The binder covers a patch on the PTS sugar transporter subunit IIB of Aerococcus christensenii made up of the start of the chain, two loops and the ends of neighboring helices. One loop is rich in charged residues, while the other offers uncharged side chains and exposed backbone. All structures and binding effects here are computed rather than measured, so they may be mistaken.

Target sequence: MIHIILACAAGMSTSMLVTQMQKAAKTQEEEVSIRAISTSEIDHVVATEKVDLILLGPQVKYQEKTIKERVQSQGVPVAVIAMSDYGRMDGKAVLKAALQMIKG

The starting binder is a nanobody, numbered sequentially along its chain: QVQLQESGGGLVQAGGSLRLSCAASGITLSDDNAAWYRQTPGKQRERIAIISSRGFTYYVDSVKGRFTISRDDAKNTMYLQMNSLIPEDTAVYYCNLRNFGGISRTDFWGRGTQVTVSS

Computed backbone of the complex, before any changes:
Amino acid sequence: MIHIILACAAGMSTSMLVTQMQKAAKTQEEEVSIRAISTSEIDHVVATEKVDLILLGPQVKYQEKTIKERVQSQGVPVAVIAMSDYGRMDGKAVLKAALQMIKG
Amino acid sequence: QVQLQESGGGLVQAGGSLRLSCAASGITLSDDNAAWYRQTPGKQRERIAIISSRGFTYYVDSVKGRFTISRDDAKNTMYLQMNSLIPEDTAVYYCNLRNFGGISRTDFWGRGTQVTVSS
Repeated sequence: MIHIILACAAGMSTSMLVTQMQKAAKTQEEEVSIRAISTSEIDHVVATEKVDLILLGPQVKYQEKTIKERVQSQGVPVAVIAMSDYGRMDGKAVLKAALQMIKG
Repeated sequence: QVQLQESGGGLVQAGGSLRLSCAASGITLSDDNAAWYRQTPGKQRERIAIISSRGFTYYVDSVKGRFTISRDDAKNTMYLQMNSLIPEDTAVYYCNLRNFGGISRTDFWGRGTQVTVSS
């Protein structure tokens, strides 16, 4: 099972994007776990749970460098969701990009 | 019971290469993150390389470009290829598996293998 975490400061729009990604995963029969957390929870989640990729909402892009420094040293890649995909709630596009980053 | 056993350490001249192996028993390498640490006397154990179950790798700056971590899950073994060795690489090297089974993280450690780089 692939474990994907979306991190954002807060907002209902992150929950909607997760729902759209989960629908896309089910349709494609991908075995993925997708959930959203606050950026403040990232360090704890990475230390205690299996995480294959952290996706940052575009609203917290300013934190990308700092988060990468803390998280990638723990074996977890970090990327920022494209603004266009986020704005359209394009769960299929976000999932595709995430899987390409994980699978190679 | 889980056991990790390092091998491949020894004495090598500066500029030389070594390949460390870590064989796991009592656990199957699949969804765990694997890492190499090293420790010199009087200092804390330092993680120098990690490879995720998905193949993502990270190296500390002091070894980047010279060391390569890899894993062979079919052989239940992970490796550290160490090239262009310098005396500062002299340390005891430990393999580590980070298991996320159940609710909490569990770390498994090897007993360590000595690497000595002579000038």

In CDR3, the binder's F100 packs against target T48, E49 and K50. Is binding impaired by mutating F to Y at position 100?

Prediction: No, it is preserved. Y100 still lies against target E49 and K50, though its contact with T48 lapses, as does that of binder R54 with target I2. The shared ring probably does the work, and F100 stays.

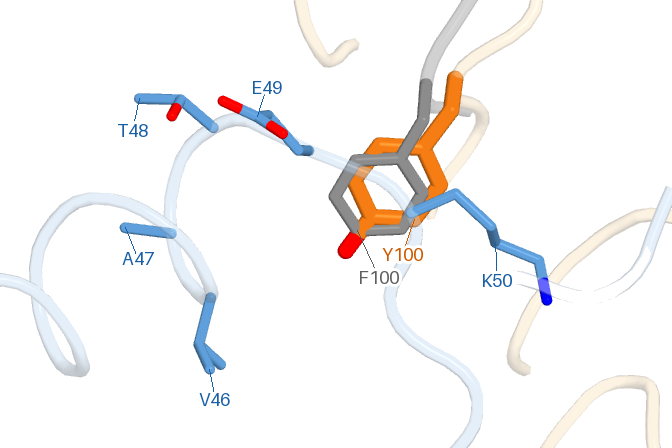
F to Y at position 100 beside target T48, E49 and K50, with the old side chain gray, the new one orange and the target blue. Only one of the repeated predictions is pictured each time, with dashes for its possible hydrogen bonds; a bond that most other predictions lack is treated as absent in the text.

In CDR2, binder R54 forms a salt bridge with target D52, hydrogen-bonds to the M1 backbone, packs on I2 and I102, and sits near the like-charged K50. After R to F at position 54, does the binder attach better?

Prediction: No, it attaches less well. F54 keeps the packing, and binder N33 gains a hydrogen bond to the target's Q74 backbone. The likely cost is that nothing takes over the bonds to D52 and M1, so R54 stays.

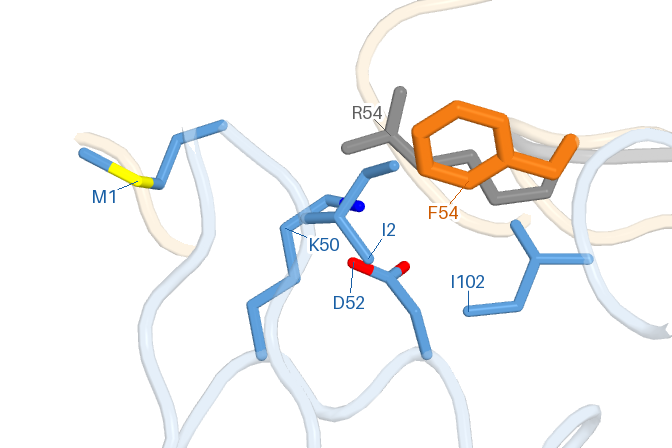
R to F at position 54, with target M1, I2, K50, D52 and I102.

Binder F56 in CDR2 rests on target Q72, G75, V76 and P77, R98 in CDR3 hydrogen-bonds to Q74, and F100 covers T48 to K50. Do F to V at position 56, R to Y at position 98 and F to Q at position 100 together undermine the best design so far?

Prediction: Yes, severely. No reliable bound arrangement emerges, and the variant is dropped. Losing two packed rings and a hydrogen bond could explain this, but no single mutation can be blamed.

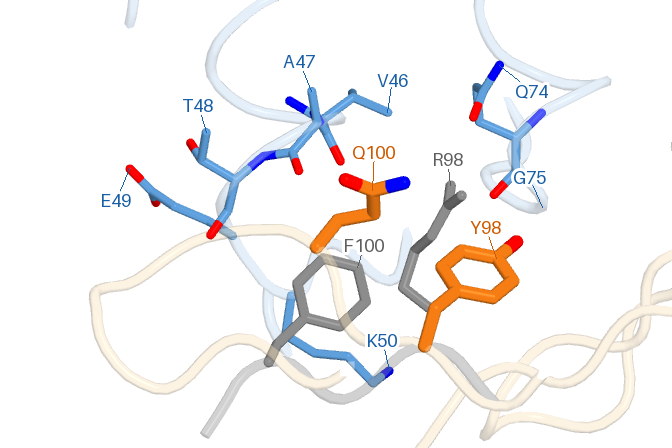
The mutations at positions 98 and 100, overlaid on the earlier pose near target T48 to K50 and Q74.

Binder I103 in CDR3 makes no steady contact with the target. How does I to E at position 103 change binding?

Prediction: It boosts binding, and E103 is carried forward. The glutamate has no steady partner either, and binder R54 slips off target I2, so the contacts do not explain the gain.

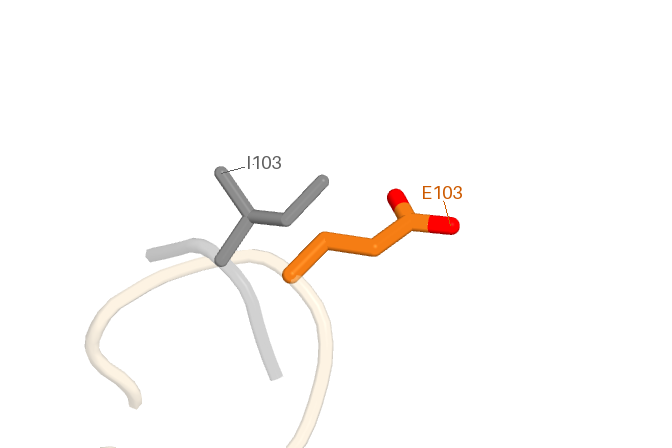
I to E at position 103, with no target residue close enough to draw.

Binder R54 still bonds to target M1 and D52 and lies against I102. What happens to binding with R to G at position 54?

Prediction: Binding decreases sharply, with no dependable docking, so R54 stays. Glycine removes the packing as well as the polar bonds, which may be why it fares worse than phenylalanine.

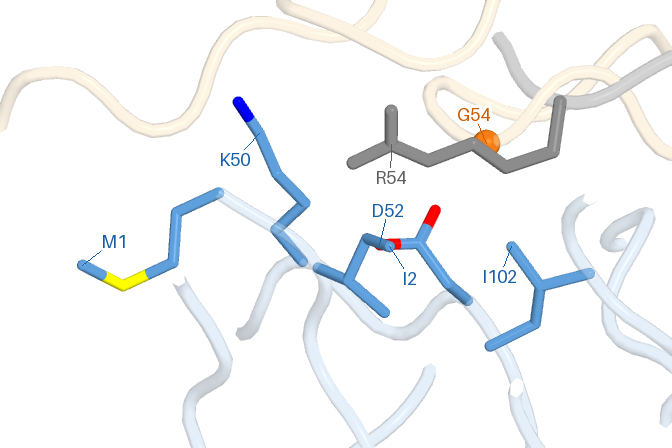
R to G at position 54, with target M1, I2, K50, D52 and I102.

In CDR2, binder I50 packs on target Q74 and G75, S52 grazes G75, and R54 holds M1 and D52. What is the consequence of I to V at position 50, S to P at position 52 and R to Y at position 54?

Prediction: Greatly reduced binding, and the set is discarded. No convincing complex forms. Proline may distort the loop and the salt bridge has no replacement, but these effects cannot be separated.

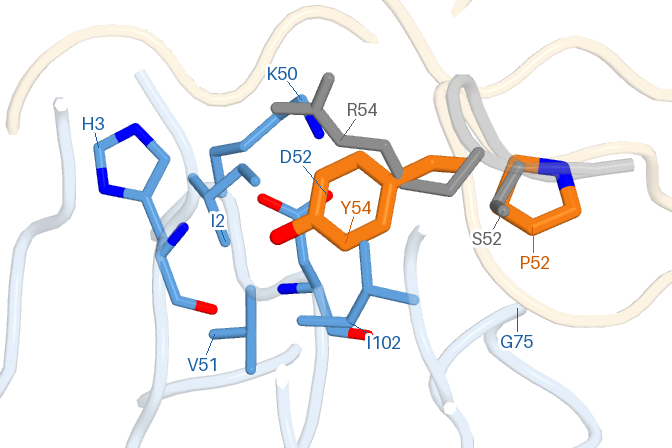
The mutations at positions 52 and 54, overlaid on the earlier pose near target I2, D52, G75 and I102.

Binder S52 only brushes target G75. Is binding impaired by S to D at position 52?

Prediction: Yes, badly impaired, and S52 stays. The binder finds no clear placement, perhaps because a larger, charged group fits poorly against this uncharged stretch of backbone.

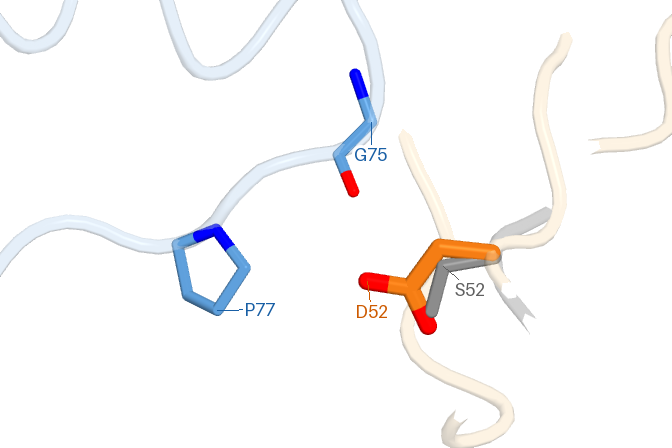
S to D at position 52, overlaid on the earlier pose near target G75 and P77.

Next door, binder S53 hydrogen-bonds to target K50. After S to W at position 53, does the binder attach better?

Prediction: No, it attaches far less well, with no trustworthy bound structure. A rigid, largely nonpolar ring probably suits the charged surroundings poorly. S53 is kept.

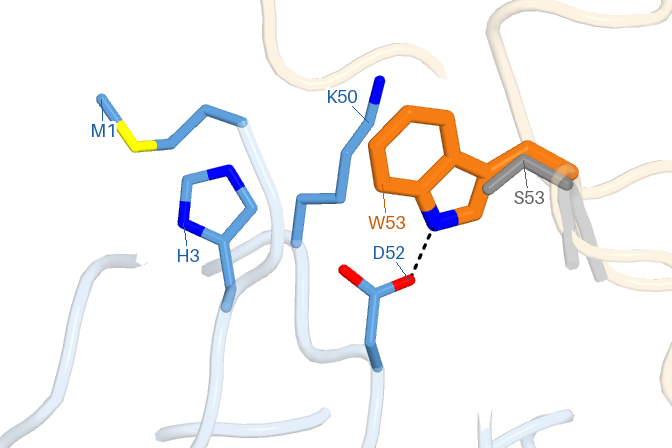
S to W at position 53, with target M1, H3, K50 and D52.

Binder S53 bonds to target K50, while F56 and F100 each cover a target loop. Do S to D at position 53, F to M at position 56 and F to I at position 100 undermine the best design so far?

Prediction: Yes, heavily, and none is kept. The variant has no reliable docking. Both rings are gone and an acid may now approach target D52, though each mutation's share is unknown.

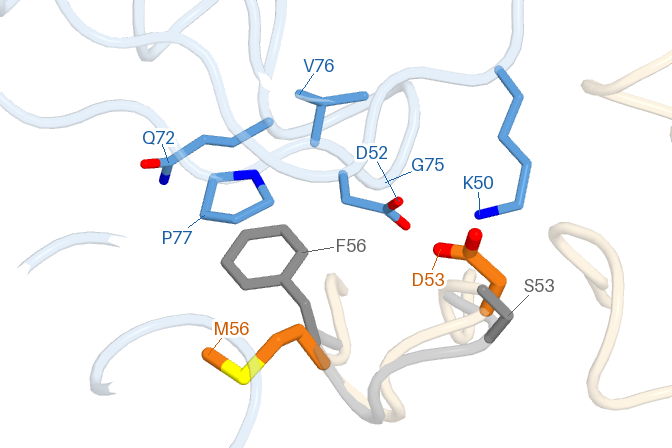
The mutations at positions 53 and 56, overlaid on the earlier pose near target K50, D52 and G75 to P77.

Binder S52 has just its light touch on target G75. How does S to G at position 52 change binding?

Prediction: It erodes binding, so serine remains. G52 still grazes G75, and binder D31 and N33 gain hydrogen bonds to target K50 and Q74. The contacts do not account for the loss, though glycine might loosen the loop.

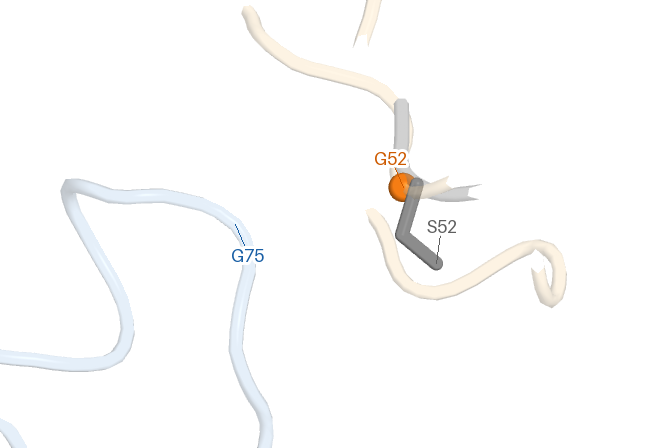
S to G at position 52, with target G75.

The hydroxyl of binder S53 is a partner for target K50. What happens to binding with S to L at position 53?

Prediction: Binding decreases steeply, and S53 stays. L53 hardly reaches target K50 and D52, and binder R54 is no longer close to K50. Leucine offers these charged residues no hydrogen bond, which probably outweighs any relief from repulsion.

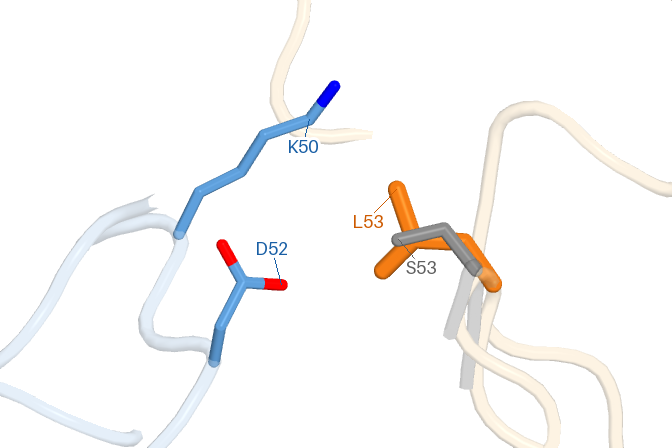
S to L at position 53, with target K50 and D52.

In CDR2, binder Y58 packs against target Q72 and S73. What is the consequence of Y to W at position 58?

Prediction: Enhanced binding, and W58 joins E103 in the best design so far. It touches the same residues, while the binder's framework R47 loses a hydrogen bond to target Q74. The broader ring probably covers the loop more fully.

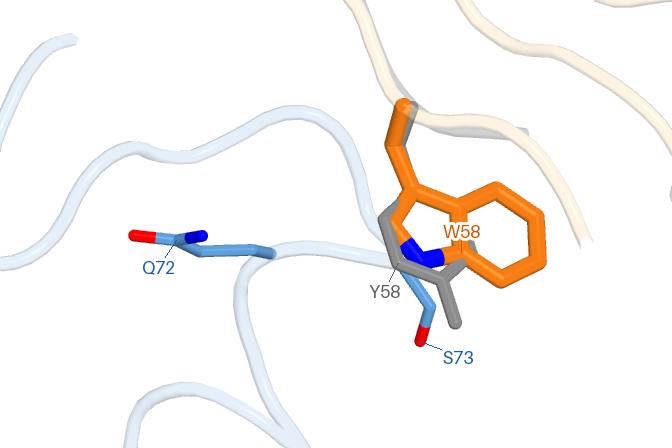
Y to W at position 58, with target Q72 and S73.

Binder S53 bonds to target K50, beside the R54 that engages M1 and D52. Is binding impaired by S to R at position 53?

Prediction: Yes, impaired, and the variant is set aside. R53 bonds to the target's M1 backbone and pairs with D52, but lies near the positive K50. Binder N33 gains a bond to target Q74, while R105 loses one to target A47. The adjacent arginines may be competing for the same partners.

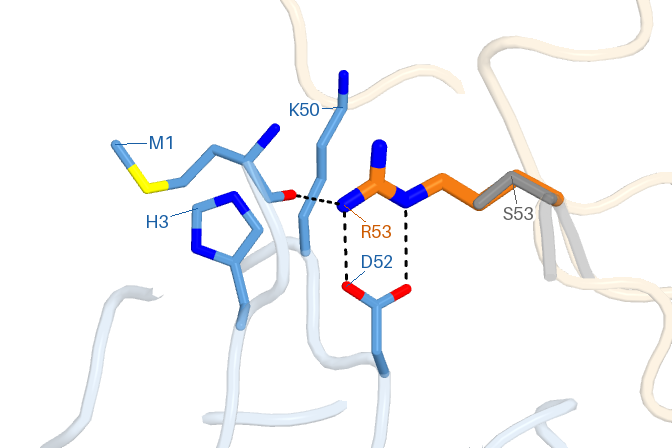
S to R at position 53, with target M1, H3, K50 and D52.

Binder F100 still covers target T48, E49 and K50. With W58 and E103 in place, does the binder attach better after F to Y at position 100?

Prediction: No, about as before, so F100 stays. Y100 touches all three residues, and binder R47 regains its bond to target Q74. The extra hydroxyl seems to add little.

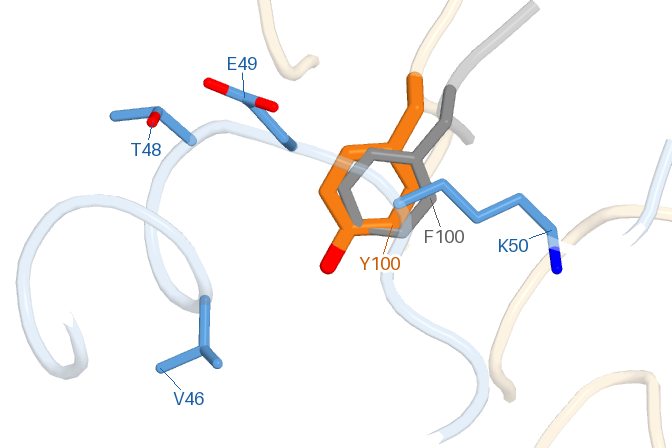
F to Y at position 100, with target V46, T48, E49 and K50.

The surface under binder F100 includes the acidic target E49. Does F to D at position 100 undermine the best design so far?

Prediction: Yes, drastically, and it is dropped. No credible complex results. Aspartate probably gives up the ring's packing while bringing a like charge toward E49.

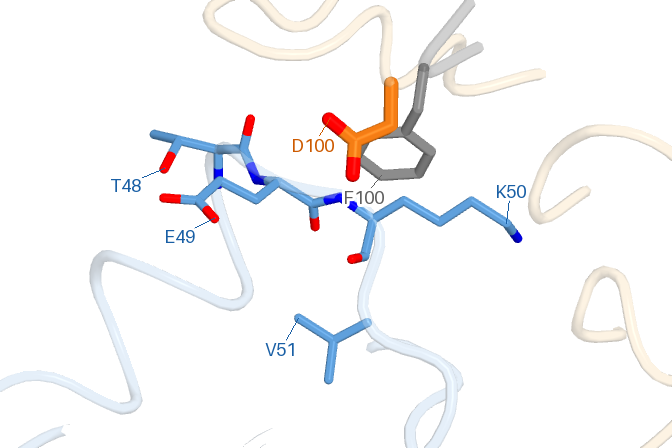
F to D at position 100, overlaid on the earlier pose near target T48 to V51.

Binder S52 skims target G75, W58 lies on Q72 and S73, and F100 on T48 to K50. How do S to H at position 52, W to N at position 58 and F to T at position 100 change binding?

Prediction: They erode it severely, leaving no settled placement, and are discarded. Lost aromatic packing and crowding at position 52 are both plausible causes.

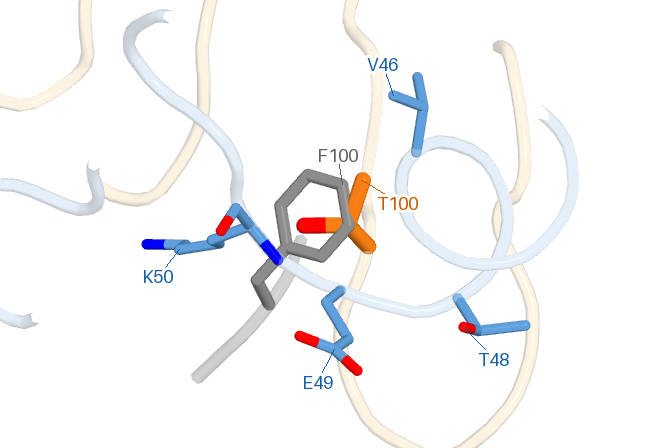
F to T at position 100, with target V46, T48, E49 and K50.

Binder S52 makes only glancing contact with target G75. What happens to binding with S to Q at position 52?

Prediction: Binding decreases greatly, and S52 stays. Yet Q52 hydrogen-bonds to the backbone of target V51, D52 and G75, and binder D31 gains a bond to K50. These contacts do not explain the drop, though the longer side chain may strain the fit.

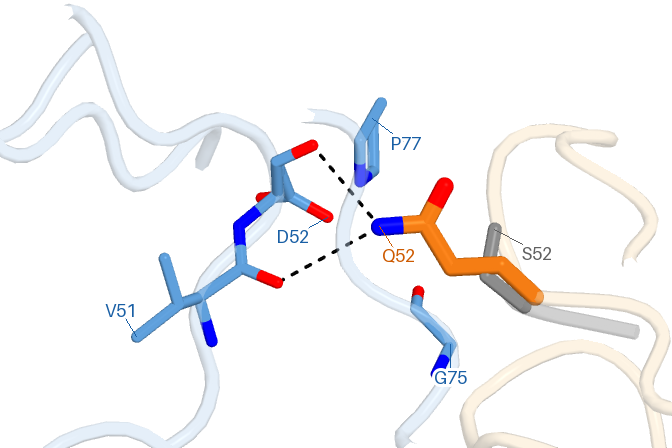
S to Q at position 52, with target V51, D52, G75 and P77.

Binder I50 packs on target Q74 and G75, S53 bonds to K50, and R54 engages M1, I2, D52 and I102. What is the consequence of I to T at position 50, S to R at position 53 and R to Y at position 54?

Prediction: Enhanced binding, and all three are kept. T50 hydrogen-bonds to the target's S73 backbone. R53 takes over the bonds to target M1 and D52 and packs on K50 despite their like charges, while Y54 packs on I2, D52 and I102. In CDR1, D31 bonds to target K50, D32 forms a salt bridge with it, and N33 bonds to Q74. An arginine at 53 and a ring at 54 each fared worse alone, so they may work by dividing the polar and packing roles. The contribution of T50 cannot be separated from theirs.

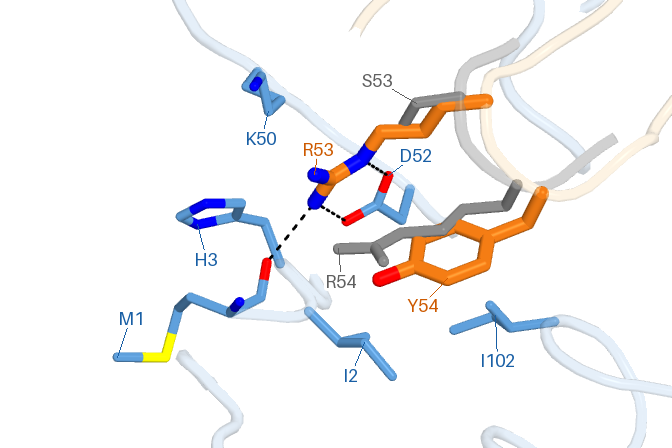
S to R at position 53 and R to Y at position 54, with target M1, I2, K50, D52 and I102.

The best design overall carries T50, R53, Y54, W58 and E103, and is predicted to bind far better than the start, with a confidently modelled interface: QVQLQESGGGLVQAGGSLRLSCAASGITLSDDNAAWYRQTPGKQRERIATISRYGFTWYVDSVKGRFTISRDDAKNTMYLQMNSLIPEDTAVYYCNLRNFGGESRTDFWGRGTQVTVSS

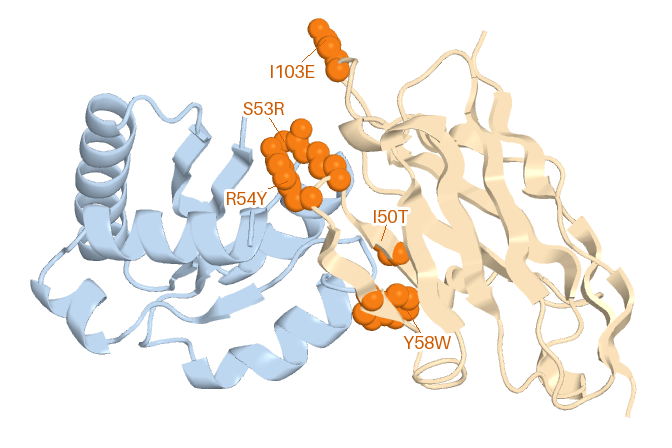
The final complex, with the target pale blue, the binder pale orange and the changed side chains as orange spheres.

Against this target, the predictions favor a single CDR2 arginine reaching target D52 and the M1 backbone, either from position 54 or from position 53 with a ring at 54 covering I2 and I102. They favor aromatic side chains on the target's loops: W over Y at binder position 58, and F or Y at 100. F56 probably helps too, although it was only changed in combinations. In the final model, binder R47, T50, N33 and R98 supply hydrogen bonds to target S73 and Q74, and D32 balances target K50. Glutamate at binder position 103 is favored for reasons the contacts do not show.

The predictions argue against replacing binder S52, placing L or W at 53, pairing arginines at 53 and 54, or putting glycine at 54 or aspartate at 100. Extra hydrogen bonds alone do not guarantee better predicted binding.